A nanobody against ribosomal protein bL21

The surface that the nanobody covered on bL21, a protein of the bacterial large ribosomal subunit, was made of short strands and the loops beside them. It mixed aliphatic and aromatic side chains with a few polar and charged ones.

Target sequence: MYAVIQDRGKQYVVKPGDRLRVDLLPAEAGSEVVFDRVLLTGGDAGIAVGRPVVDGVSVRAKVVAERKEAKIIVFKKKRRKRMRRKQGHRQRMTEVEVVSIG

Starting nanobody sequence: EVQLVESGGGTVQPGGSLRLSCEVSGTGLYFLARGWDRQAPGKQRELVATIILGIFLEYADSVKGRFAISRDKDKNTVYLEMNNLKPEDTAVYYCDVIYRYIDSEPWERSWGQGTQVTVSS

Predicted complex (target, then binder):
């Protein structure tokens, strides 16, 4: 069984046991999070589609860790003398492990 | 509303191959899923293959390794390559799309009229 979730404007296809990285959540490692915007579920029984979400279905996941993406290169040095901005941004993410769909 | 035009069905001997096409008419469409269902006589309709979000491929266990789903990069067309066909693949095959217009809210689901695939000796 799999689901498509929508979380803060992004969509993910998930199955139990998957690890995925989502935008940072205010949640500690080991805590549970619930994704309640499920657009679609699929499996042996076929596809159920949401209007806009599938009622009574959520995805439960466990927070694994906070992660940082690879460094984003910003071209501030090409305009250093006219415009200066210190750039060292790495996108902060939460890695979760999907526990169940249901 | 979209229109779905299926083609590529026919009669083939066991072990043969067919390619199904489904052309989805319309512009400004966003697809959640595009795929194929089938229904054999006296059986319930079942999912055969689907592409979800343009990147995730799901197949029925009975067709894995034999069927391949794909889509045209520049068109709203989805294909089903069917190889090593067996008598049990005999069914009406329906294009099955889940879509919305870019500025419209509810997802819509549409099926085509079906194309017959017959595998017989």
């Amino acid at each position: 069984m799999y689901a498509v979730i929508q979380d803060r404007g992004k969509q993910y296809v998930v199955k139990p046991g998957d690890r995925l990285r989502v935008d940072l959540l205010p949640a500690e490692a080991g805590s549970e999070v619930v994704f309640d915007r499920v657009l679609l579920t699929g499996g042996d029984a076929g596809i159920a589609v949401g209007r806009p979400v599938v009622d009574g279905v959520s995805v439960r996941a466990k927070v694994v860790a906070e992660r940082k993406e690879a460094k984003i290169i910003v071209f501030k040095k090409k305009r250093r003398k006219r415009m200066r901005r210190k750039q060292g941004h790495r996108q902060r993410m939460t890695e979760v492990e999907v526990v169940s769909i249901g | 509303e979209v229109q779905l035009v299926e083609s590529g069905g026919g009669t083939v001997q066991p072990g043969g191959s067919l390619r199904l096409s489904c052309e989805v008419s319309g512009t400004g469409l966003y697809f959640l899923a595009r795929g194929w269902d089938r229904q054999a006589p006296g059986k319930q309709r079942e999912l055969v293959a689907t592409i979800i979000l343009g990147i995730f491929l799901e197949y029925a266990d009975s067709v894995k390794g034999r069927f391949a789903i794909s889509r045209d990069k520049d068109k709203n067309t989805v294909y089903l390559e069917m190889n090593n066909l067996k008598p049990e693949d005999t069914a009406v095959y329906y294009c099955d799309v889940i879509y919305r217009y870019i500025d419209s809210e509810p997802w819509e689901r549409s099926w085509g009229q079906g194309t017959q695939v017959t595998v017989s000796s």

Residues are numbered sequentially along each chain, without an antibody numbering scheme. All structures were computed, and the effect of each edit was inferred from the predicted interface rather than measured.

At the start, the binder's CDR1 placed L32 against target V4, L39 and L40, while Y30 hydrogen-bonded to target Q11. CDR2 covered target Y2, Q11, V13 and K15, and CDR3 reached target I47 and V49. Each candidate was made from the running best and compared with it. Edits always name binder residues.

With I52→L/F56→I/R109→Y, binding was predicted to be far poorer. In CDR2, I52 had rested on target Y2, and F56 on target Y2, V13 and K15. In CDR3, R109 had hydrogen-bonded to the backbone of target I47. The candidate had no reliable pose, and the loss could not be assigned to any one edit.

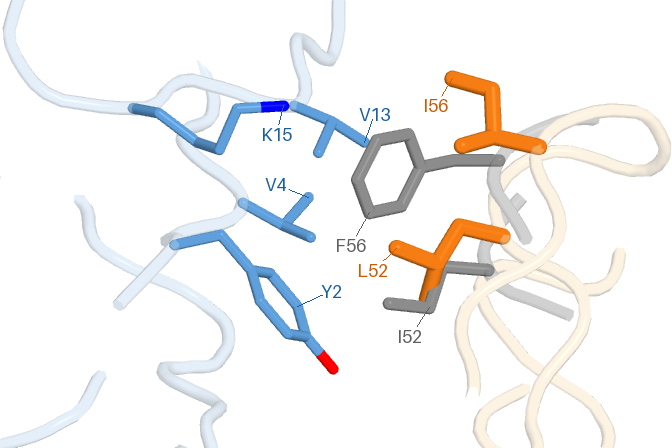
I52→L and F56→I beside target Y2, V4, V13 and K15, with old side chains gray, new ones orange and target residues blue. Here and below, any dashes link polar atoms that lie close in one sampled model; some don't hold up in repeat predictions, and the text doesn't count them.

Carrying E108→V, the modelled complex appeared less stable than the running best. This CDR3 glutamate had made no lasting contact with the target, yet the valine variant could not be placed with confidence. The contacts did not explain the result.

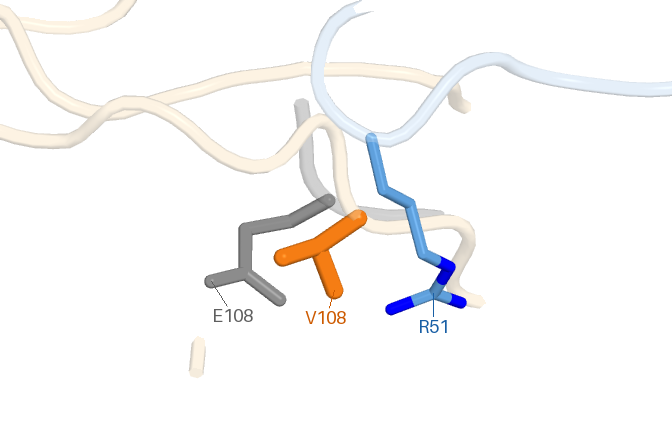
E108→V near target R51.

The next candidate combined A33→G/T50→I/L53→Y/R109→N, and predicted binding worsened sharply. A33 in CDR1 and T50 in CDR2 had only grazed the target, whereas L53 in CDR2 had packed against target Q11 and V13, and R109 had supplied its hydrogen bond. Disturbing these last two contacts may have mattered, but no dependable pose emerged to show it.

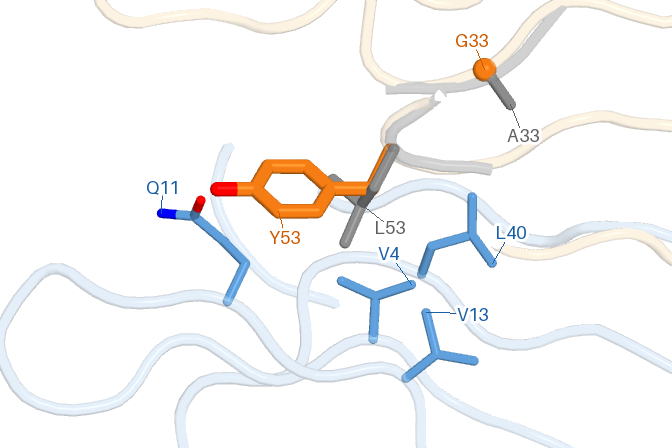
L53→Y and A33→G, overlaid on the earlier pose, with target V4, Q11, V13 and L40.

When I52→V/S104→T/P106→D was introduced, the expected binding was better, and this became the running best. The shorter V52 kept target Y2 and added target V13, perhaps by letting CDR2 settle differently. In CDR3, T104 stayed clear of the target and D106 came lightly against target R51 and P52. Binder E58 traded its salt bridge with target K15 for a hydrogen bond to target Y2, and R109 lost its hydrogen bond. Neither original polar link therefore seemed essential.

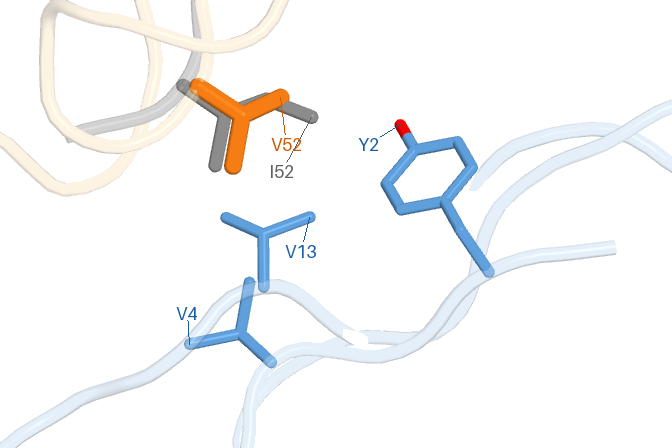
I52→V with target Y2, V4 and V13.

Bearing L32→T/F56→S/I98→V/R109→N, the complex was predicted to be much less stable, and its pose was uncertain. L32 and F56 had both covered hydrophobic target surface, which small hydroxyl side chains would shield poorly. That was a plausible cause, although I98, on target V49, and R109, now just brushing target I47, changed as well.

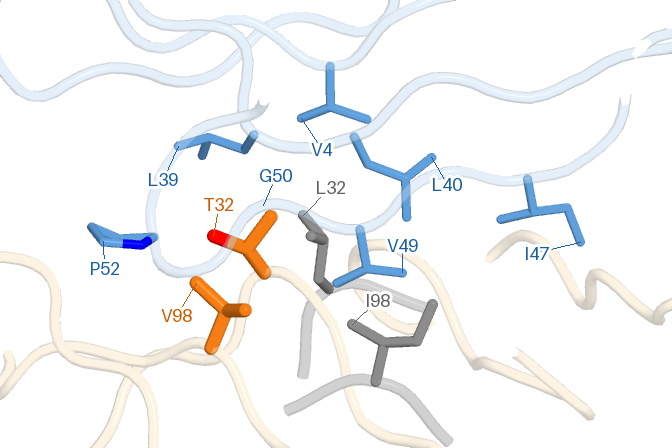
L32→T and I98→V with target V4, L39, L40, I47, V49, G50 and P52.

For I98→V alone, predicted binding improved, and the edit was kept. In CDR3, V98 retained target V49 and gained target L40. Binder W107 now lay against target G50 and formed a backbone-to-backbone hydrogen bond with it, and R109 packed on target I47, although L32 left target V4. Removing one carbon had apparently allowed CDR3 to sit closer.

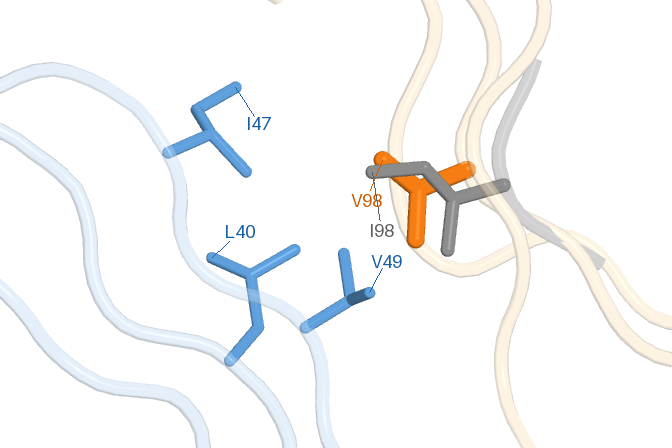
I98→V with target L40, I47 and V49.

If F31→I/L32→Y/F56→Y was made, binding was likely to be far poorer. F31 in CDR1 had no stable target contact, L32 had lain on target L39 and L40, and F56 on target Y2, V13 and K15. With no trustworthy pose, the contacts could not say why the combination failed.

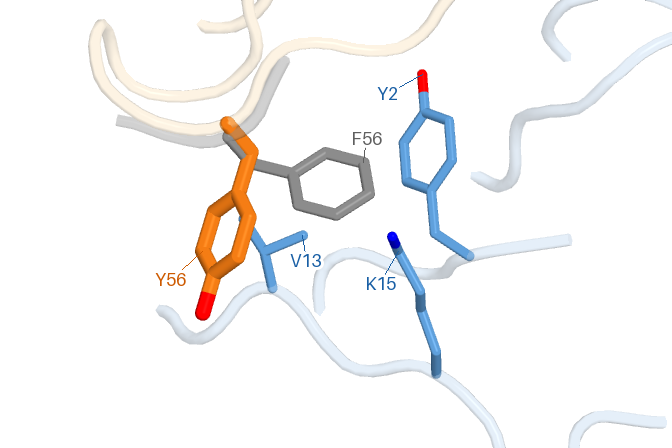
F56→Y with target Y2, V13 and K15.

With L32→Y/A33→L/F56→Y, the computed complex appeared much less stable, again without a settled pose. The same two packing residues became tyrosines, and A33, which had skimmed target L40, was enlarged. The shared tyrosine pair invited suspicion, but neither candidate had tested it alone.

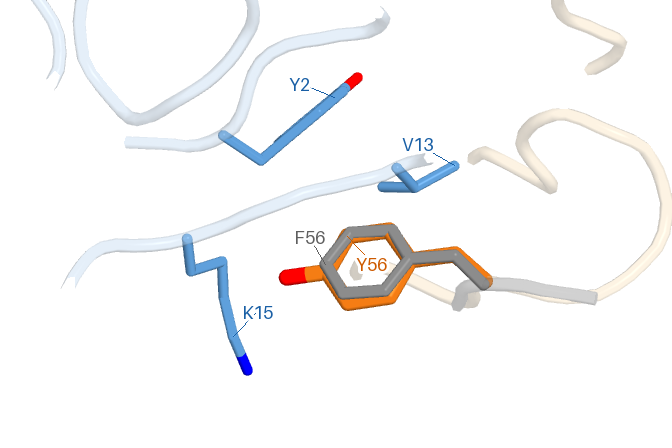
F56→Y shown against target Y2, V13 and K15.

Under L32→Y/E58→D/W107→I, predicted binding held, and the running best stayed in place. Y32 kept target L39 but not L40, while D58 in CDR2 still packed on target Y2. I107 retained target L39 and gained V49, but gave up the packing and hydrogen bond with G50. Binder V98 also lost target L40, and D106 lost target R51. Tyrosine could evidently be accommodated at position 32.

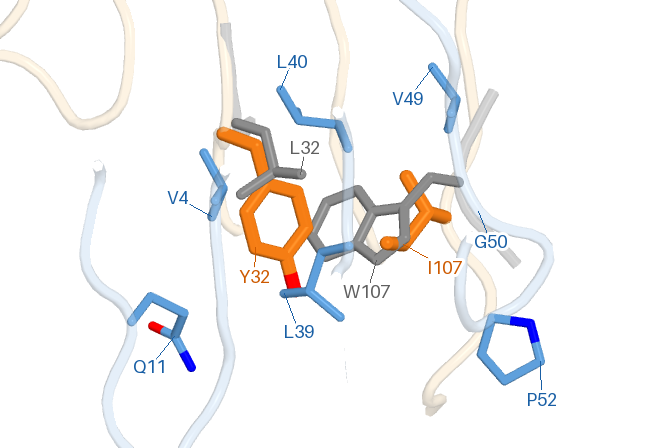
W107→I and L32→Y with target V4, Q11, L39, L40, V49, G50 and P52.

Once L32→R/L53→F/E105→S was made, the expected binding was far weaker, and no pose was convincing. Arginine brought a charge to a position that had faced target L39 and L40. Phenylalanine added bulk where L53 had by now fitted against target V4, Q11, Y12 and V13. Either could have been costly, while E105 in CDR3 had only skirted target P52.

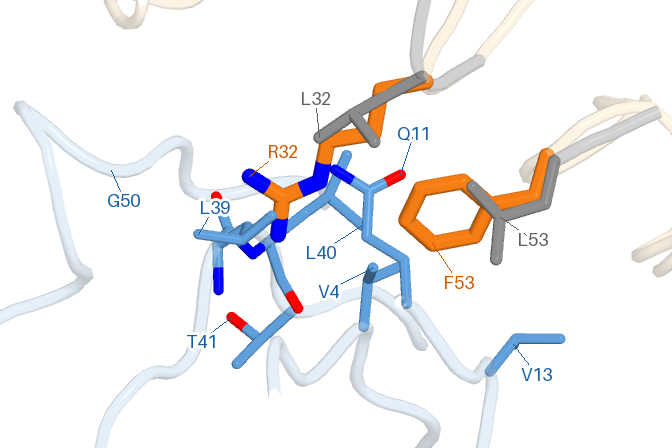
L53→F and L32→R, overlaid on the earlier pose, with target V4, Q11, V13, L39, L40, T41 and G50.

Carrying T50→V/L53→Q/F56→Q/R109→M, the modelled complex looked far less stable and lacked a defined pose. T50 had hardly met target Y2, and R109 had leaned on target I47. L53 and F56 had both covered target V13, so two polar amides there may have removed much of CDR2's hydrophobic contact.

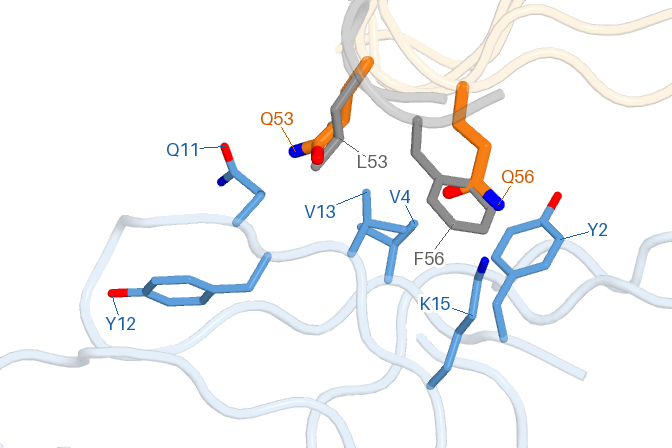
L53→Q and F56→Q with target Y2, V4, Q11, Y12, V13 and K15.

For the single edit A33→L, predicted binding improved, giving a new running best. Alanine had scarcely reached target L40, whereas leucine packed against both L40 and I47. The binder's framework residue L47 also met target I47. The longer aliphatic side chain probably filled space left empty between hydrophobic surfaces.

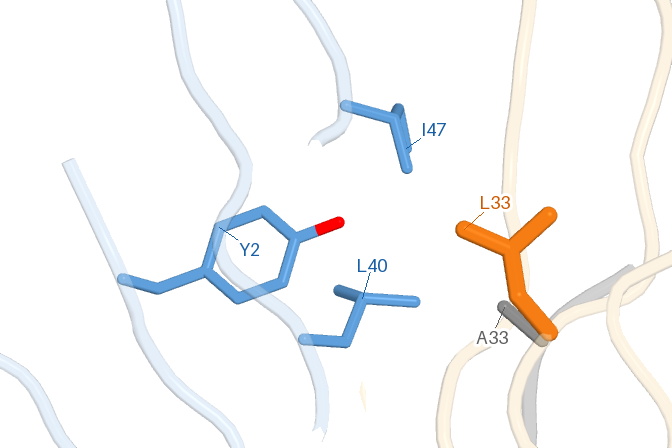
A33→L with target Y2, L40 and I47.

With L33→F/L53→T/F56→T/D106→E, binding was predicted to be much poorer, and the pose became unreliable. A ring replaced the leucine on target L40 and I47, and two short threonines replaced the residues covering target V13. D106 had been only loosely near target R51 and P52. Crowding at one site and lost packing at the other were both possible.

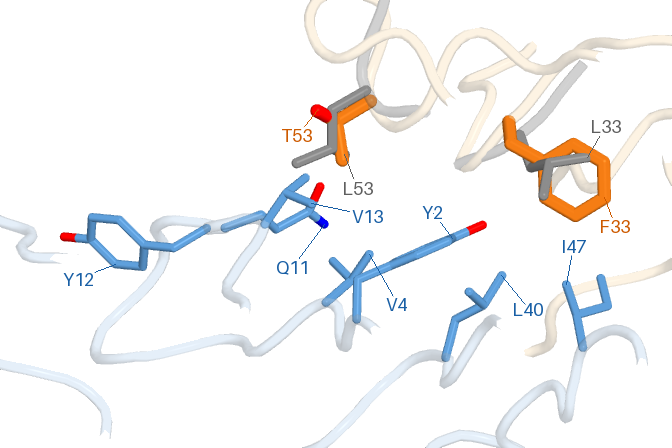
L53→T and L33→F with target Y2, V4, Q11, Y12, V13, L40 and I47.

Carrying E58→D alone, the computed complex appeared about as stable as the running best, which was retained. Both acids packed on target Y2, suggesting that side-chain length mattered little here.

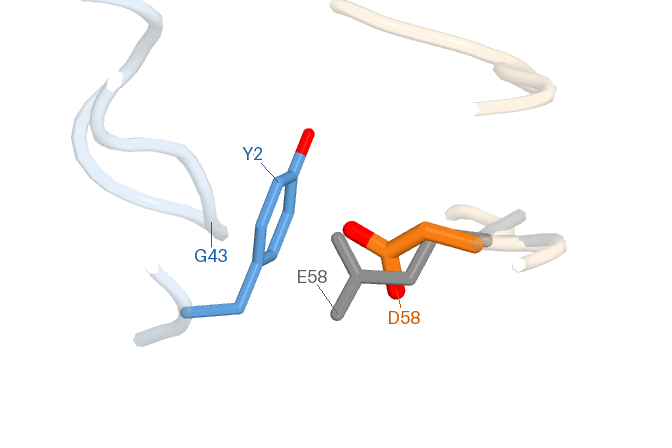
E58→D with target Y2 and G43.

The combination F56→Y/E58→D/W107→L came next: predicted binding improved, and all three edits were carried forward. Y56 preserved the ring's contacts with target Y2, V13 and K15, and D58 stayed on Y2. W107 had by then packed only on target L39, whereas L107 also reached V49 and G50. Binder L47 gained target G46 and binder I55 gained target V13, while L32 lost target L40. The leucine's wider contact was an attractive explanation, though it was not isolated.

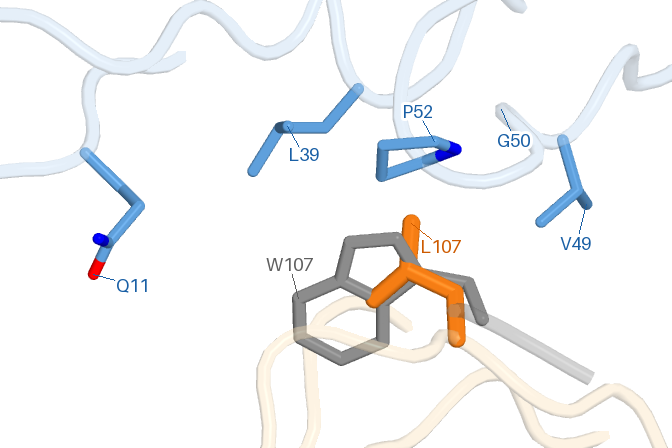
W107→L with target Q11, L39, V49, G50 and P52.

If T50→F/I55→R/V98→P/L107→I was made, binding was expected to be far poorer. No credible pose remained. The edits put a large ring where T50 had grazed target Y2, a charge where I55 had met target V13, and a backbone-restricting proline where V98 had met target L40 and V49. They also altered the residue on target L39, V49 and G50, so the causes could not be separated.

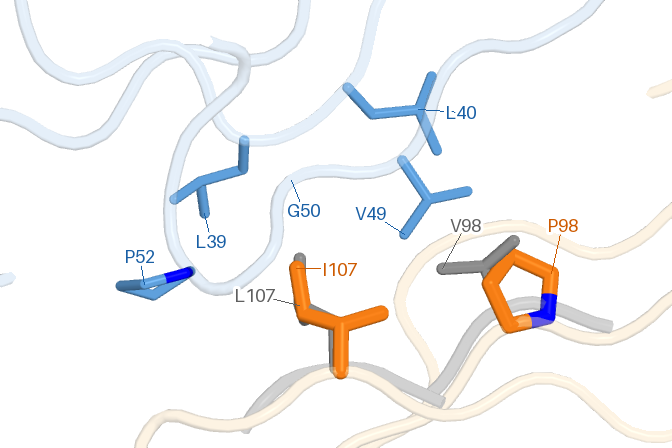
L107→I and V98→P, overlaid on the earlier pose, with target L39, L40, V49, G50 and P52.

With R109→I alone, the modelled complex appeared far less stable. Arginine had packed on target I47, whereas isoleucine made only glancing contact with target V49. Arginine's long hydrocarbon stem can serve as a packing surface, and the shorter, branched side chain apparently could not replace it.

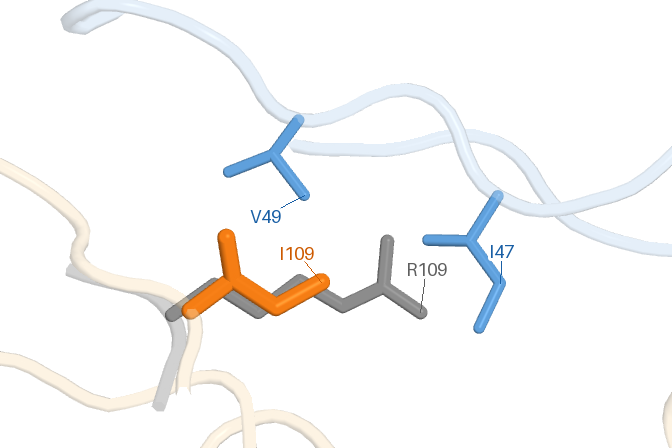
R109→I with target I47 and V49.

For Y30→H/F31→I/L32→Y/R34→M, all in CDR1, predicted binding improved, and the set was adopted. Y32 spanned target Q11, L39 and L40, where leucine had retained only L39. H30 lost the hydrogen bond to target Q11, and I31 and M34, like their predecessors, made no steady contact. Binder L33 left target L40. In CDR3, D106 packed on target R51, and L107 exchanged its packing on target G50 for backbone hydrogen bonds to G50 and R51. I31, Y32 and Y56 had failed together earlier, so their effect seemed to depend on the surrounding sequence.

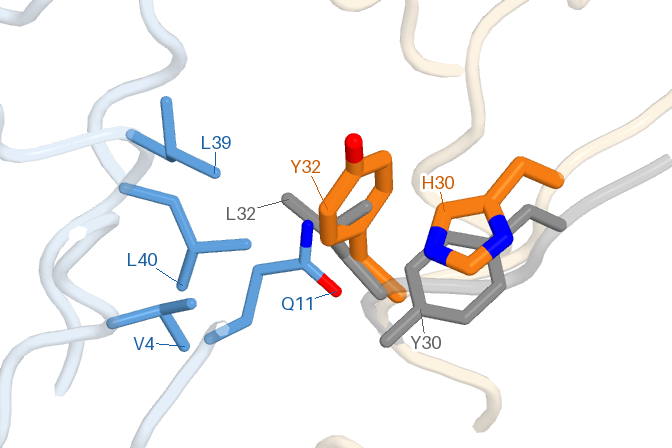
L32→Y and Y30→H with target V4, Q11, L39 and L40.

When R109→L was made, binding was predicted to be poorer. Arginine had been lying across target I47 and V49, but leucine only brushed V49. As with isoleucine, hydrophobicity did not seem to compensate for lost reach.

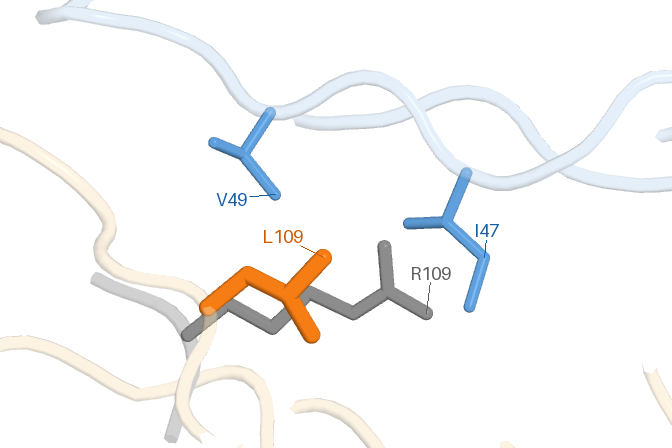
R109→L beside target I47 and V49.

The best design overall was the one completed by Y30→H/F31→I/L32→Y/R34→M. It also carried A33→L/I52→V/F56→Y/E58→D/I98→V/S104→T/P106→D/W107→L. Its interface was modelled with confidence, and its predicted binding was far better than that of the starting nanobody.

Final nanobody sequence: EVQLVESGGGTVQPGGSLRLSCEVSGTGLHIYLMGWDRQAPGKQRELVATIVLGIYLDYADSVKGRFAISRDKDKNTVYLEMNNLKPEDTAVYYCDVVYRYIDTEDLERSWGQGTQVTVSS

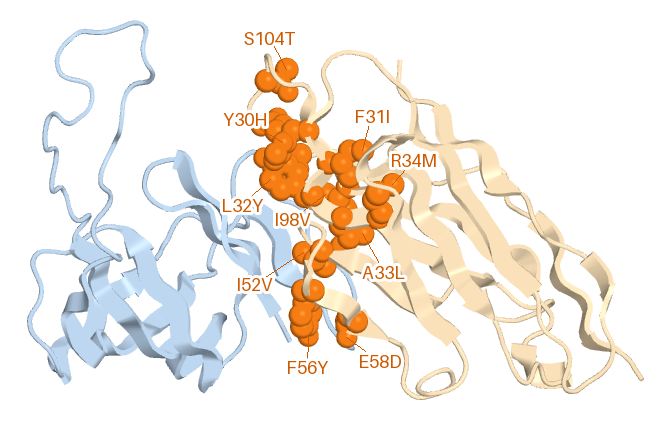
The final complex, with the target pale blue, the binder pale orange and the side chains that differ from the start as orange spheres.

The predictions favored a binder that covered two largely hydrophobic patches. Over target Y2, V4 and V13, they favored valine at binder position 52, leucine at 53, isoleucine at 55 and an aromatic ring at 56, with either acid at 58. Over target L39, L40, I47 and V49, they favored leucine at 33, valine at 98 and arginine at 109, each supported by single edits. Tyrosine at 32 and leucine at 107 suited this patch in combination with other edits, with the backbone of 107 bonding to target G50 and R51.

The predictions argued against shorter aliphatic replacements for binder R109 and against valine at 108. Less directly, since these edits always came in groups, they disfavored replacing L53, removing the ring at 56, or placing threonine or arginine at 32.